# Designing a nanobody against an ArsR family regulator

The target is an ArsR family transcriptional regulator from Gammaproteobacteria.

Target sequence: MKNAKQSRCVIGIKGQSPDPDFPVDIWFDSLKSVANVLSKENQQLLKVIAEQQPQSVTELATLTGRAVSNVSRTLKTLDGLGIVRLVSSDYANTKKIELEYQKFLVLV

Starting nanobody, numbered sequentially along the chain: EVQLQASGGGFVQPGGSLRLSCAASGSTDNVFYIGWFRQAPGKEREFVSAISIVSSTISYYADSVKGRFTISRDNSKNTVYLQMNSLRAEDTATYYCAPDAPDYDEGEYDYWGQGTQVTVSS

Predicted complex (target, then binder):
Amino acid sequence: MKNAKQSRCVIGIKGQSPDPDFPVDIWFDSLKSVANVLSKENQQLLKVIAEQQPQSVTELATLTGRAVSNVSRTLKTLDGLGIVRLVSSDYANTKKIELEYQKFLVLV
Amino acid sequence: EVQLQASGGGFVQPGGSLRLSCAASGSTDNVFYIGWFRQAPGKEREFVSAISIVSSTISYYADSVKGRFTISRDNSKNTVYLQMNSLRAEDTATYYCAPDAPDYDEGEYDYWGQGTQVTVSS
């Protein structure tokens, strides 16, 4: 899915009964885990990805004022959760960053 | 700050099994994965497996161990396990656990601590 789509990610907490009216996209182990991943800093990271469409992890780090290693680690987490997609490039090991979700609905 | 302790290594014959443990203490704020790495003498340290500590159904495996190793987590004990089955001589190494996934490009921080030795020998 390309970045023009306004996708809403439904987040469920492990142990909840599934609700067919709200199919869960991502299961987190706890609400604390949701807050840890979707911190204010990481919400800003997602906004920068959406608005400025950086072409590399290094560019994103520059745009957010964060260390490259910190941004890279965060992006791996978001990629594993399905919130972003890191697409490897044939060219110079550069990874492209594709945003899967911009808005989140947490079922409690 | 998180502190990780690897244990459970030992001697095993080819085809055997071992279970490694990685016990975490301290703060896990901004820690999203716990990973296993290994290093044989004369070789570079390599990624083995990792599990998310925010969404524990998400896990990763190196191709060389996929289908033989299973990573899991006991949230109540703050411990990550690596179940190693169908062990081979090439699995002989010191195994380490670390608080993140294996793809740091900028080099290694001194968070490896002591490892646990796994020796697979006939």

All structures and binding outcomes described here are computed, and none has been measured.

## Design 1

Q: What does Y33→R + S55→R + D103→E + Y104→V do to the starting nanobody?

A: It is predicted to bind worse, so the starting sequence remains the template. There, binder Y33 rests against target T77, S55 hydrogen-bonds to the backbone of target W27, and D103 forms a salt bridge with target K76. The variant cannot be placed reliably, leaving the cause unclear.

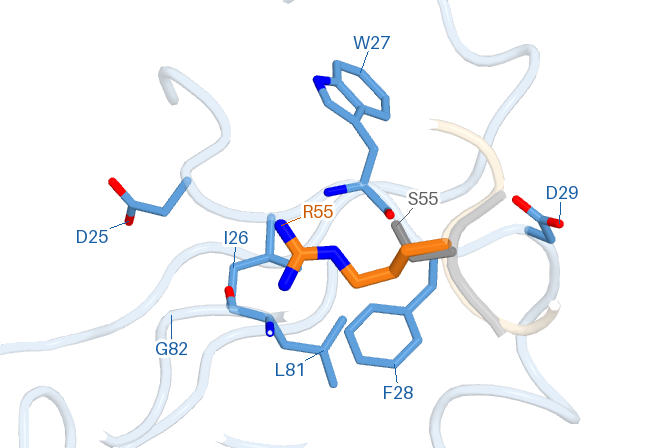
S55→R laid onto the template's pose near target I26, W27 and F28, with the old side chain gray, the new one orange and target residues blue. Here and below, any dashes link polar atoms that lie close in one sampled model; the discussion ignores those that don't recur across predictions.

## Design 2

Q: How does Y33→F + S55→V fare?

A: The modelled interface improves greatly, and this becomes the template. In CDR1, F33 keeps the contact with target T77 and adds G80 and L81. In CDR2, V55 trades serine's hydrogen bond for nonpolar contacts with target I26, F28 and L81. Binder Y60, D100 and Y109 also gain contacts with target G80, T77 and R73, respectively. Both substitutions remove a hydroxyl, which probably suits this hydrophobic surface, though their contributions cannot be separated.

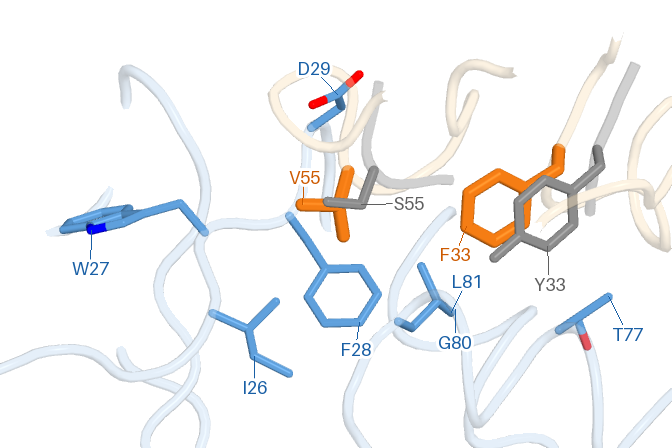
S55→V and Y33→F beside target I26, F28, T77, G80 and L81.

## Design 3

Q: What follows from V54→W + S56→Q in CDR2?

A: The design underperforms in silico. Binder W54 keeps its backbone hydrogen bond with target D29 and its contact with S33, but loses F28, V37 and L81. Q56 exchanges hydrogen bonds to target K14 and D29 for contacts with I26 and W27. The salt bridge from binder R73 to target D29 also disappears. Tryptophan may be too large for the space valine fills.

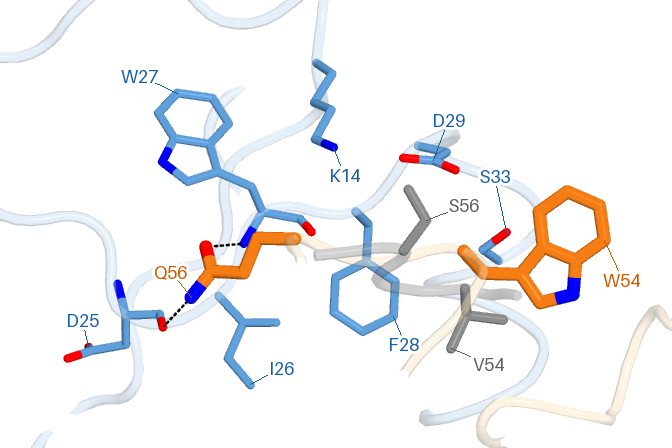
V54→W and S56→Q with target K14, W27, F28, D29 and S33.

## Design 4

Q: How does D29→G + V54→L + V55→G + I58→T compare with the template?

A: It is predicted to bind far worse, with no dependable binding arrangement. In the template, binder D29 pairs with target K32, while V54, V55 and I58 all meet target L81. Glycine has no side chain and threonine is more polar than isoleucine, so the substitutions plausibly dismantle this hydrophobic cluster.

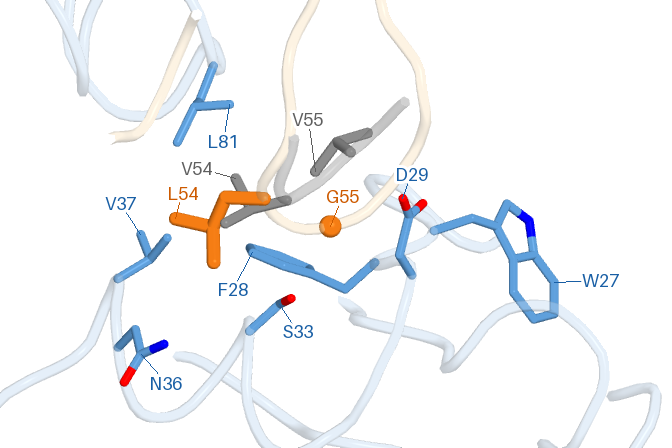
V54→L and V55→G laid onto the template's pose near target F28, V37 and L81.

## Design 5

Q: What is the effect of F33→S + V54→I + V55→D + I58→T?

A: The modelled interface deteriorates sharply, and its geometry becomes uncertain. All four template residues touch target L81, and three become polar or charged. Burying aspartate against target I26 and F28 may be especially costly, since it would shed water without gaining a partner charge.

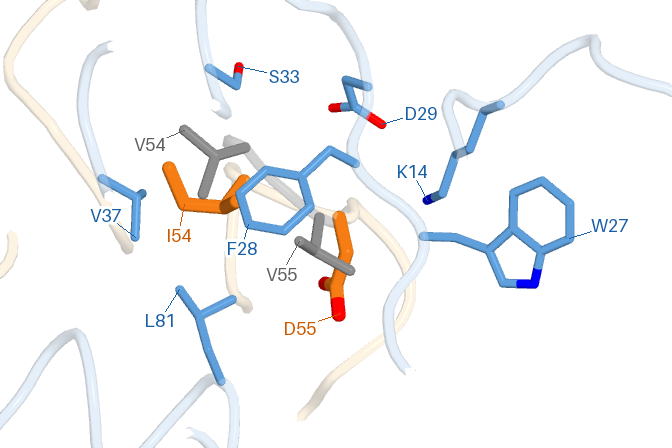
V54→I and V55→D near target F28, V37 and L81.

## Design 6

Q: What happens with I58→M + P99→D + D105→I + Y109→F?

A: Predicted binding is worse. Binder M58 still meets target L81, and D99 gains a salt bridge and a backbone hydrogen bond with target R73. However, I105 gives up the salt bridge to target K76, F109 leaves target R73, and binder Y60 and D100 lose contacts. The new charge pair apparently does not repay these losses.

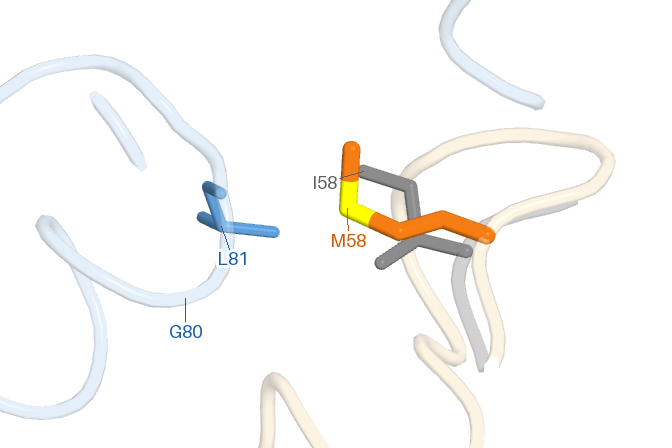
I58→M beside target G80 and L81.

## Design 7

Q: Where does F32→L + S52→N + P99→M + D105→P lead?

A: It underperforms heavily in silico and finds no convincing placement. Template F32 lies against target N36, V37 and L81, and D105 pairs with target K76, whereas binder S52 and P99 only graze the surface. Losing the ring and the charge is a plausible cause.

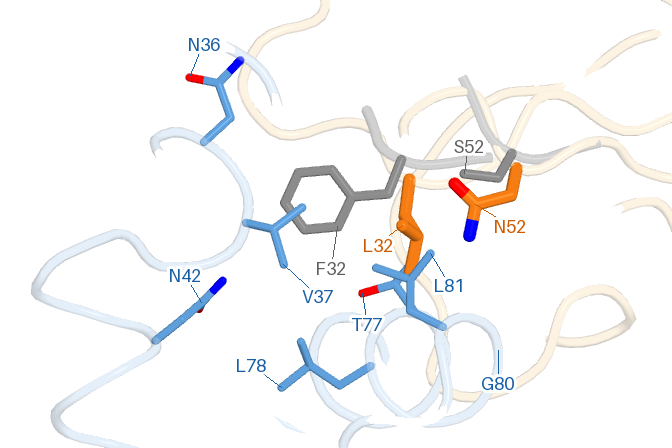
F32→L and S52→N laid onto the template's pose near target N36, V37 and L81.

## Design 8

Q: How does the nanobody respond to F33→A + S52→H?

A: It is predicted to bind much worse, and its contacts cannot be assigned. Alanine removes the ring that covers target T77, G80 and L81. Histidine may also crowd target L81, which the small serine only brushes.

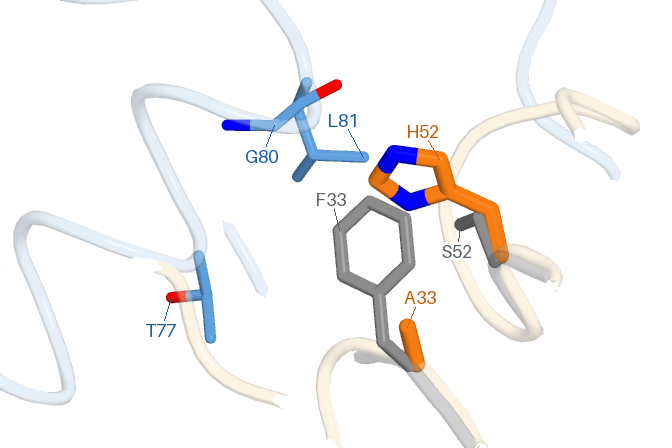
F33→A and S52→H laid onto the template's pose by target T77, G80 and L81.

## Design 9

Q: What comes of V55→K + P99→D?

A: The modelled interface deteriorates severely, leaving no trustworthy orientation. Lysine brings a charge to where valine nestles against target I26, F28 and L81. P99→D, beside target R73, also occurs in the milder setback of design 6, so suspicion falls mainly on the lysine.

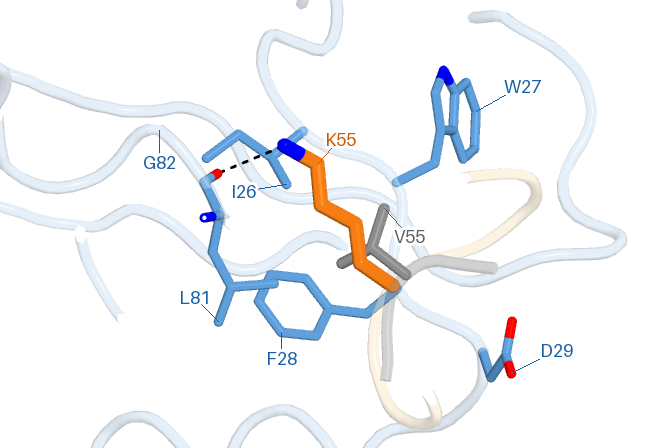
V55→K among target I26, F28 and L81.

## Design 10

Q: How does F33→Y + I53→L + I58→P + D100→A perform?

A: It falls far below the template in silico, without a well-defined complex. The hydroxyl returns to binder position 33, proline replaces a contact with target L81, and alanine cannot keep D100's salt bridge to target R73. Any of these could contribute, and proline may also distort CDR2.

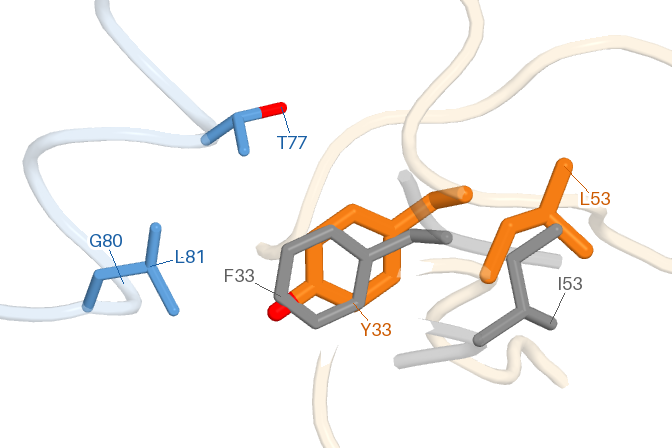
F33→Y and I53→L with target T77, G80 and L81.

## Design 11

Q: What does D29→P + F33→I change?

A: Binding is predicted to be far worse, and no clear binding mode emerges. Binder D29 offers a salt bridge to target K32 and a backbone hydrogen bond to N36; proline removes the charge and constrains the backbone. Isoleucine is hydrophobic, but may not cover target T77, G80 and L81 as a flat ring does.

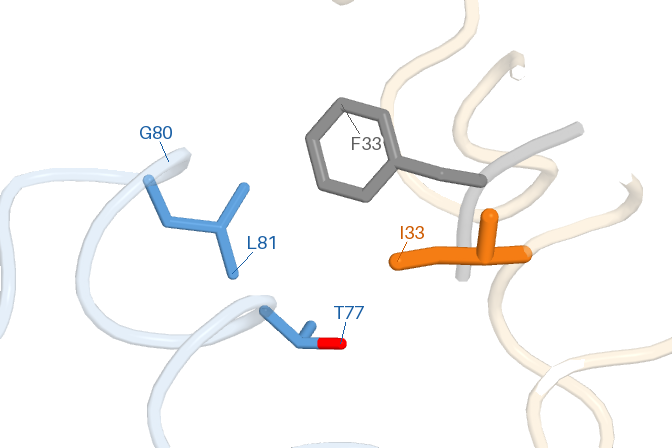
F33→I facing target T77, G80 and L81.

## Design 12

Q: What results from I53→L + V55→I + I58→T + P102→Y?

A: The design underperforms by a wide margin in silico. Binder L53 and I55 keep their predecessors' contacts, and Y102 gains a hydrogen bond to the backbone of target G80. However, T58 loses target L81, and binder Y60, D100 and Y109 lose their contacts with target G80, T77 and R73. Looser packing along this helix may outweigh the gains.

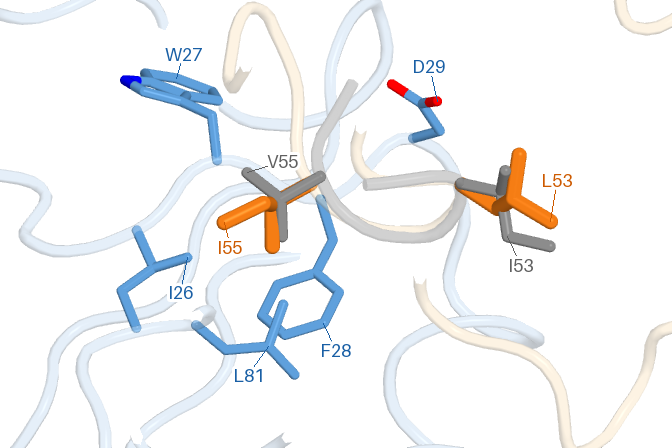
V55→I and I53→L near target I26, F28, D29 and L81.

## Design 13

Q: How does D29→V + I53→L + V54→P + P102→T turn out?

A: It is predicted to bind much worse and has no settled position on the target. Valine cannot make binder D29's salt bridge to target K32. Proline lacks an amide hydrogen and restricts the loop, which could disrupt the backbone pairing between binder V54 and target D29.

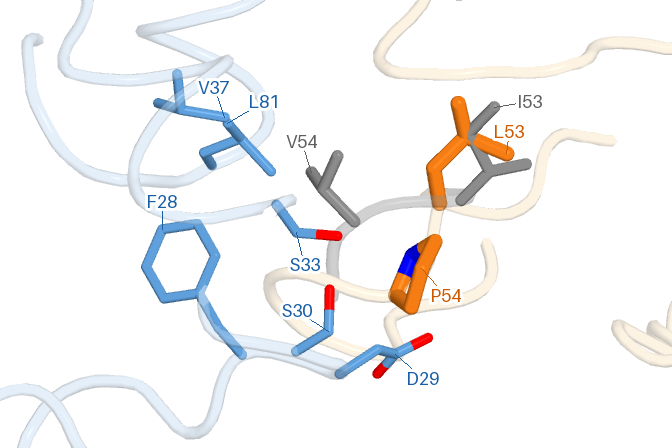
V54→P and I53→L laid onto the template's pose near target F28, D29 and S33.

## Design 14

Q: What about F32→Y + S52→H?

A: The modelled interface deteriorates greatly, and the new contacts are uncertain. Tyrosine adds a hydroxyl where binder F32 meets target N36, V37 and L81, while histidine adds bulk near that same leucine. Design 8 shares S52→H, but neither design isolates it.

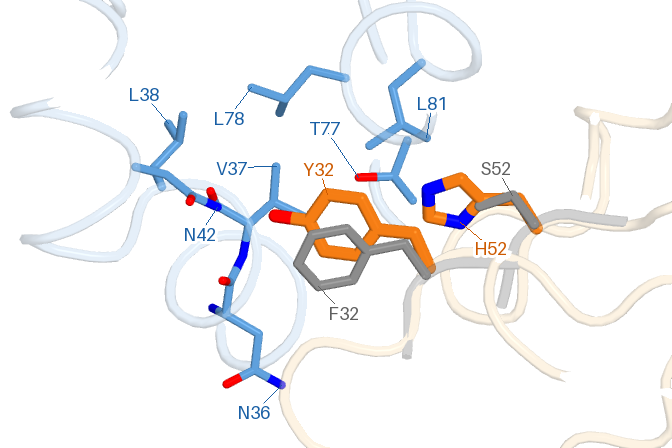
F32→Y and S52→H laid onto the template's pose by target N36, V37 and L81.

## Design 15

Q: How does F33→L + V54→F + D103→N + D105→E fare?

A: Predicted binding is far worse, with no reliable fit. Asparagine removes a like charge near target D79, and glutamate retains the charge that pairs with target K76. The likelier trouble is the reshaping of binder positions 33 and 54 around target L81, where hydrophobicity alone may not suffice.

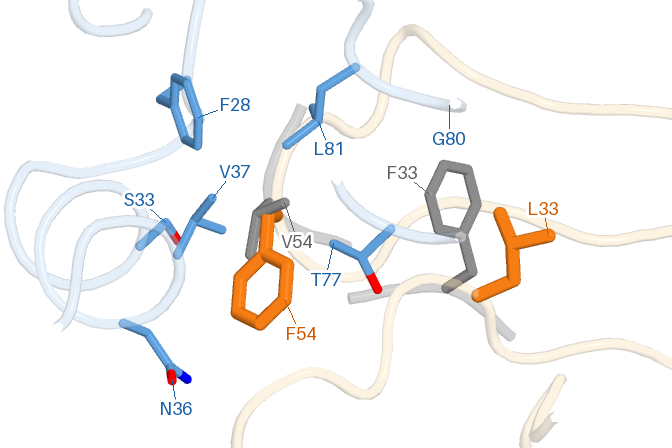
V54→F and F33→L with target F28, V37, T77 and L81.

## Design 16

Q: What does V54→Y + S56→H do?

A: It underperforms severely in silico, and the nanobody's placement is unresolved. Template V54 fits against target F28, S33, V37 and L81, while S56 hydrogen-bonds to target K14 and D29. As in design 3, larger side chains seem ill suited to this close approach.

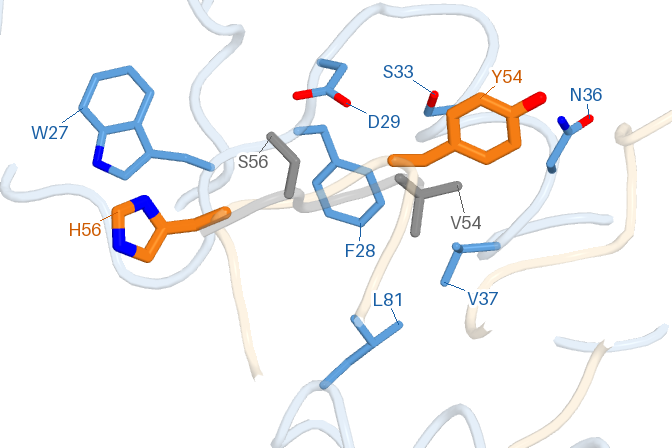
V54→Y and S56→H near target F28, D29, S33 and V37.

## Design 17

Q: What is the outcome of D29→E + I58→Y?

A: The design is predicted to bind far worse and yields no credible arrangement. Glutamate keeps the charge facing target K32 but extends its reach, and tyrosine puts a large ring where isoleucine meets target L81. Either could spoil the fit; the contacts do not say which.

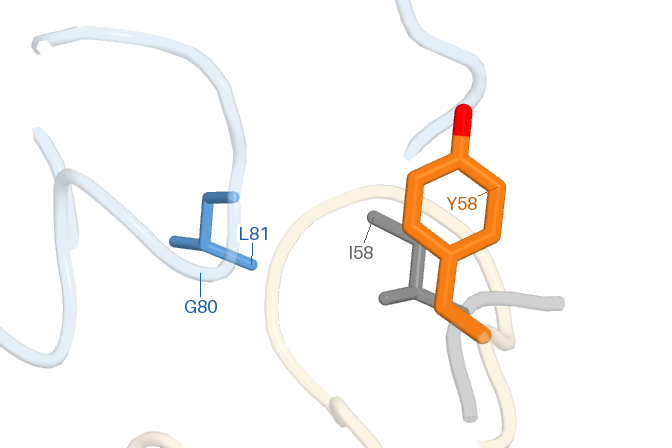
I58→Y laid onto the template's pose beside target G80 and L81.

## Design 18

Q: What happens with N30→K + A101→W + P102→Y + E106→D?

A: It outperforms the template in silico, and all four substitutions carry forward. The replaced residues make little or no contact. Now binder W101 lies against target G80, whose lack of a side chain may leave room for a broad ring. D106 touches target S69 and forms a salt bridge with target R73, and binder E108 gains a hydrogen bond to S69. Binder K30 and Y102 make no lasting contact, and D100 loosens from target T77. The new CDR3 contacts probably explain the gain, though none is tested alone.

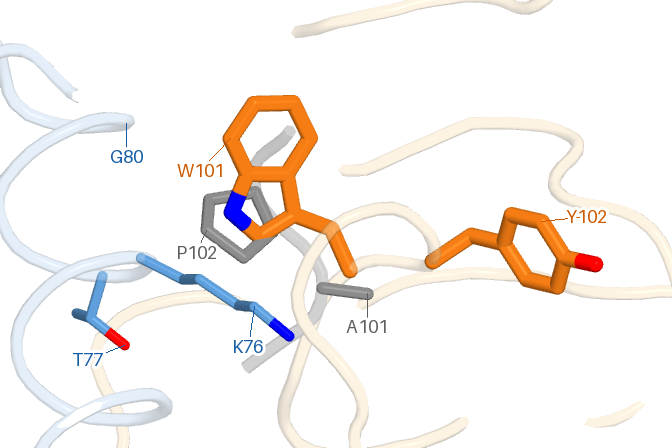
A101→W and P102→Y near target K76, T77 and G80.

## Design 19

Q: How does S56→E + D100→T compare with the template?

A: The modelled interface deteriorates greatly, so the template stands. Binder E56 gains a salt bridge to target K14 and a backbone hydrogen bond with W27, but loses serine's bonds to target D29. T100 loses faint contacts with target R73 and T77, and binder E108 no longer bonds to target S69. A negative charge near target D29 may cost more than the salt bridge returns.

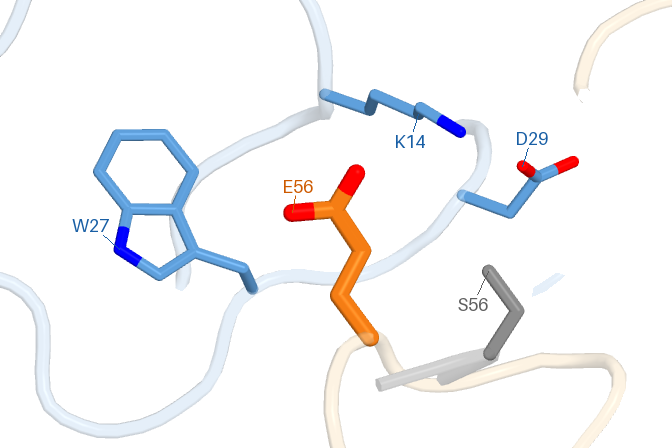
S56→E with target K14, W27 and D29.

## The resulting nanobody

Design 18 is the best overall and is predicted to bind far better than the start, with moderate confidence in its modelled interface. It carries N30→K + Y33→F + S55→V + A101→W + P102→Y + E106→D.

Final sequence: EVQLQASGGGFVQPGGSLRLSCAASGSTDKVFFIGWFRQAPGKEREFVSAISIVVSTISYYADSVKGRFTISRDNSKNTVYLQMNSLRAEDTATYYCAPDWYDYDDGEYDYWGQGTQVTVSS

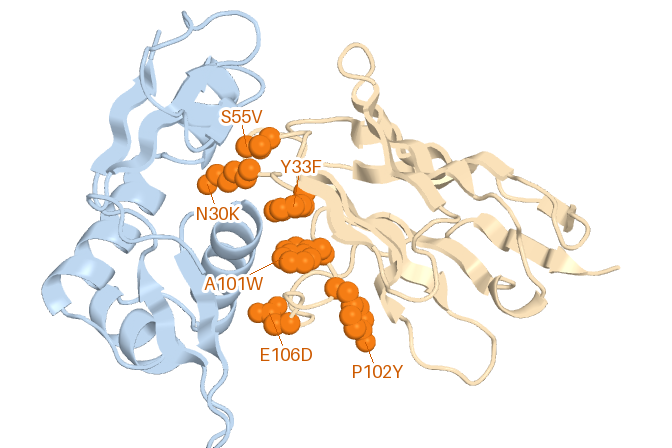
The final complex, with the target pale blue, the binder pale orange and side chains that differ from the start as orange spheres.

## What this target wants from a binder

The predictions favor a closely fitted hydrophobic center over target I26, F28, V37, T77, G80 and L81. The binder supplies it with phenylalanines at 32 and 33, compact valines at 54 and 55, and isoleucine at 58.

Around that center, they favor well-placed polar partners: binder D29 for target K32, a small S56 for target K14 and D29, and framework R73 for target D29. CDR3 appears to offer room for additions, with W101 joining binder Y60 over target G80, and the acidic D106 and E108 reaching the patch formed by target S69 and R73.

Designs fare worse in silico when they include a charge or glycine at binder position 55, an aromatic ring or proline at 54, a larger residue at 56, or a replacement for F32, F33 or I58. These trends all come from combined substitutions, but they suggest preserving the center's shape and seeking new contacts at its edge.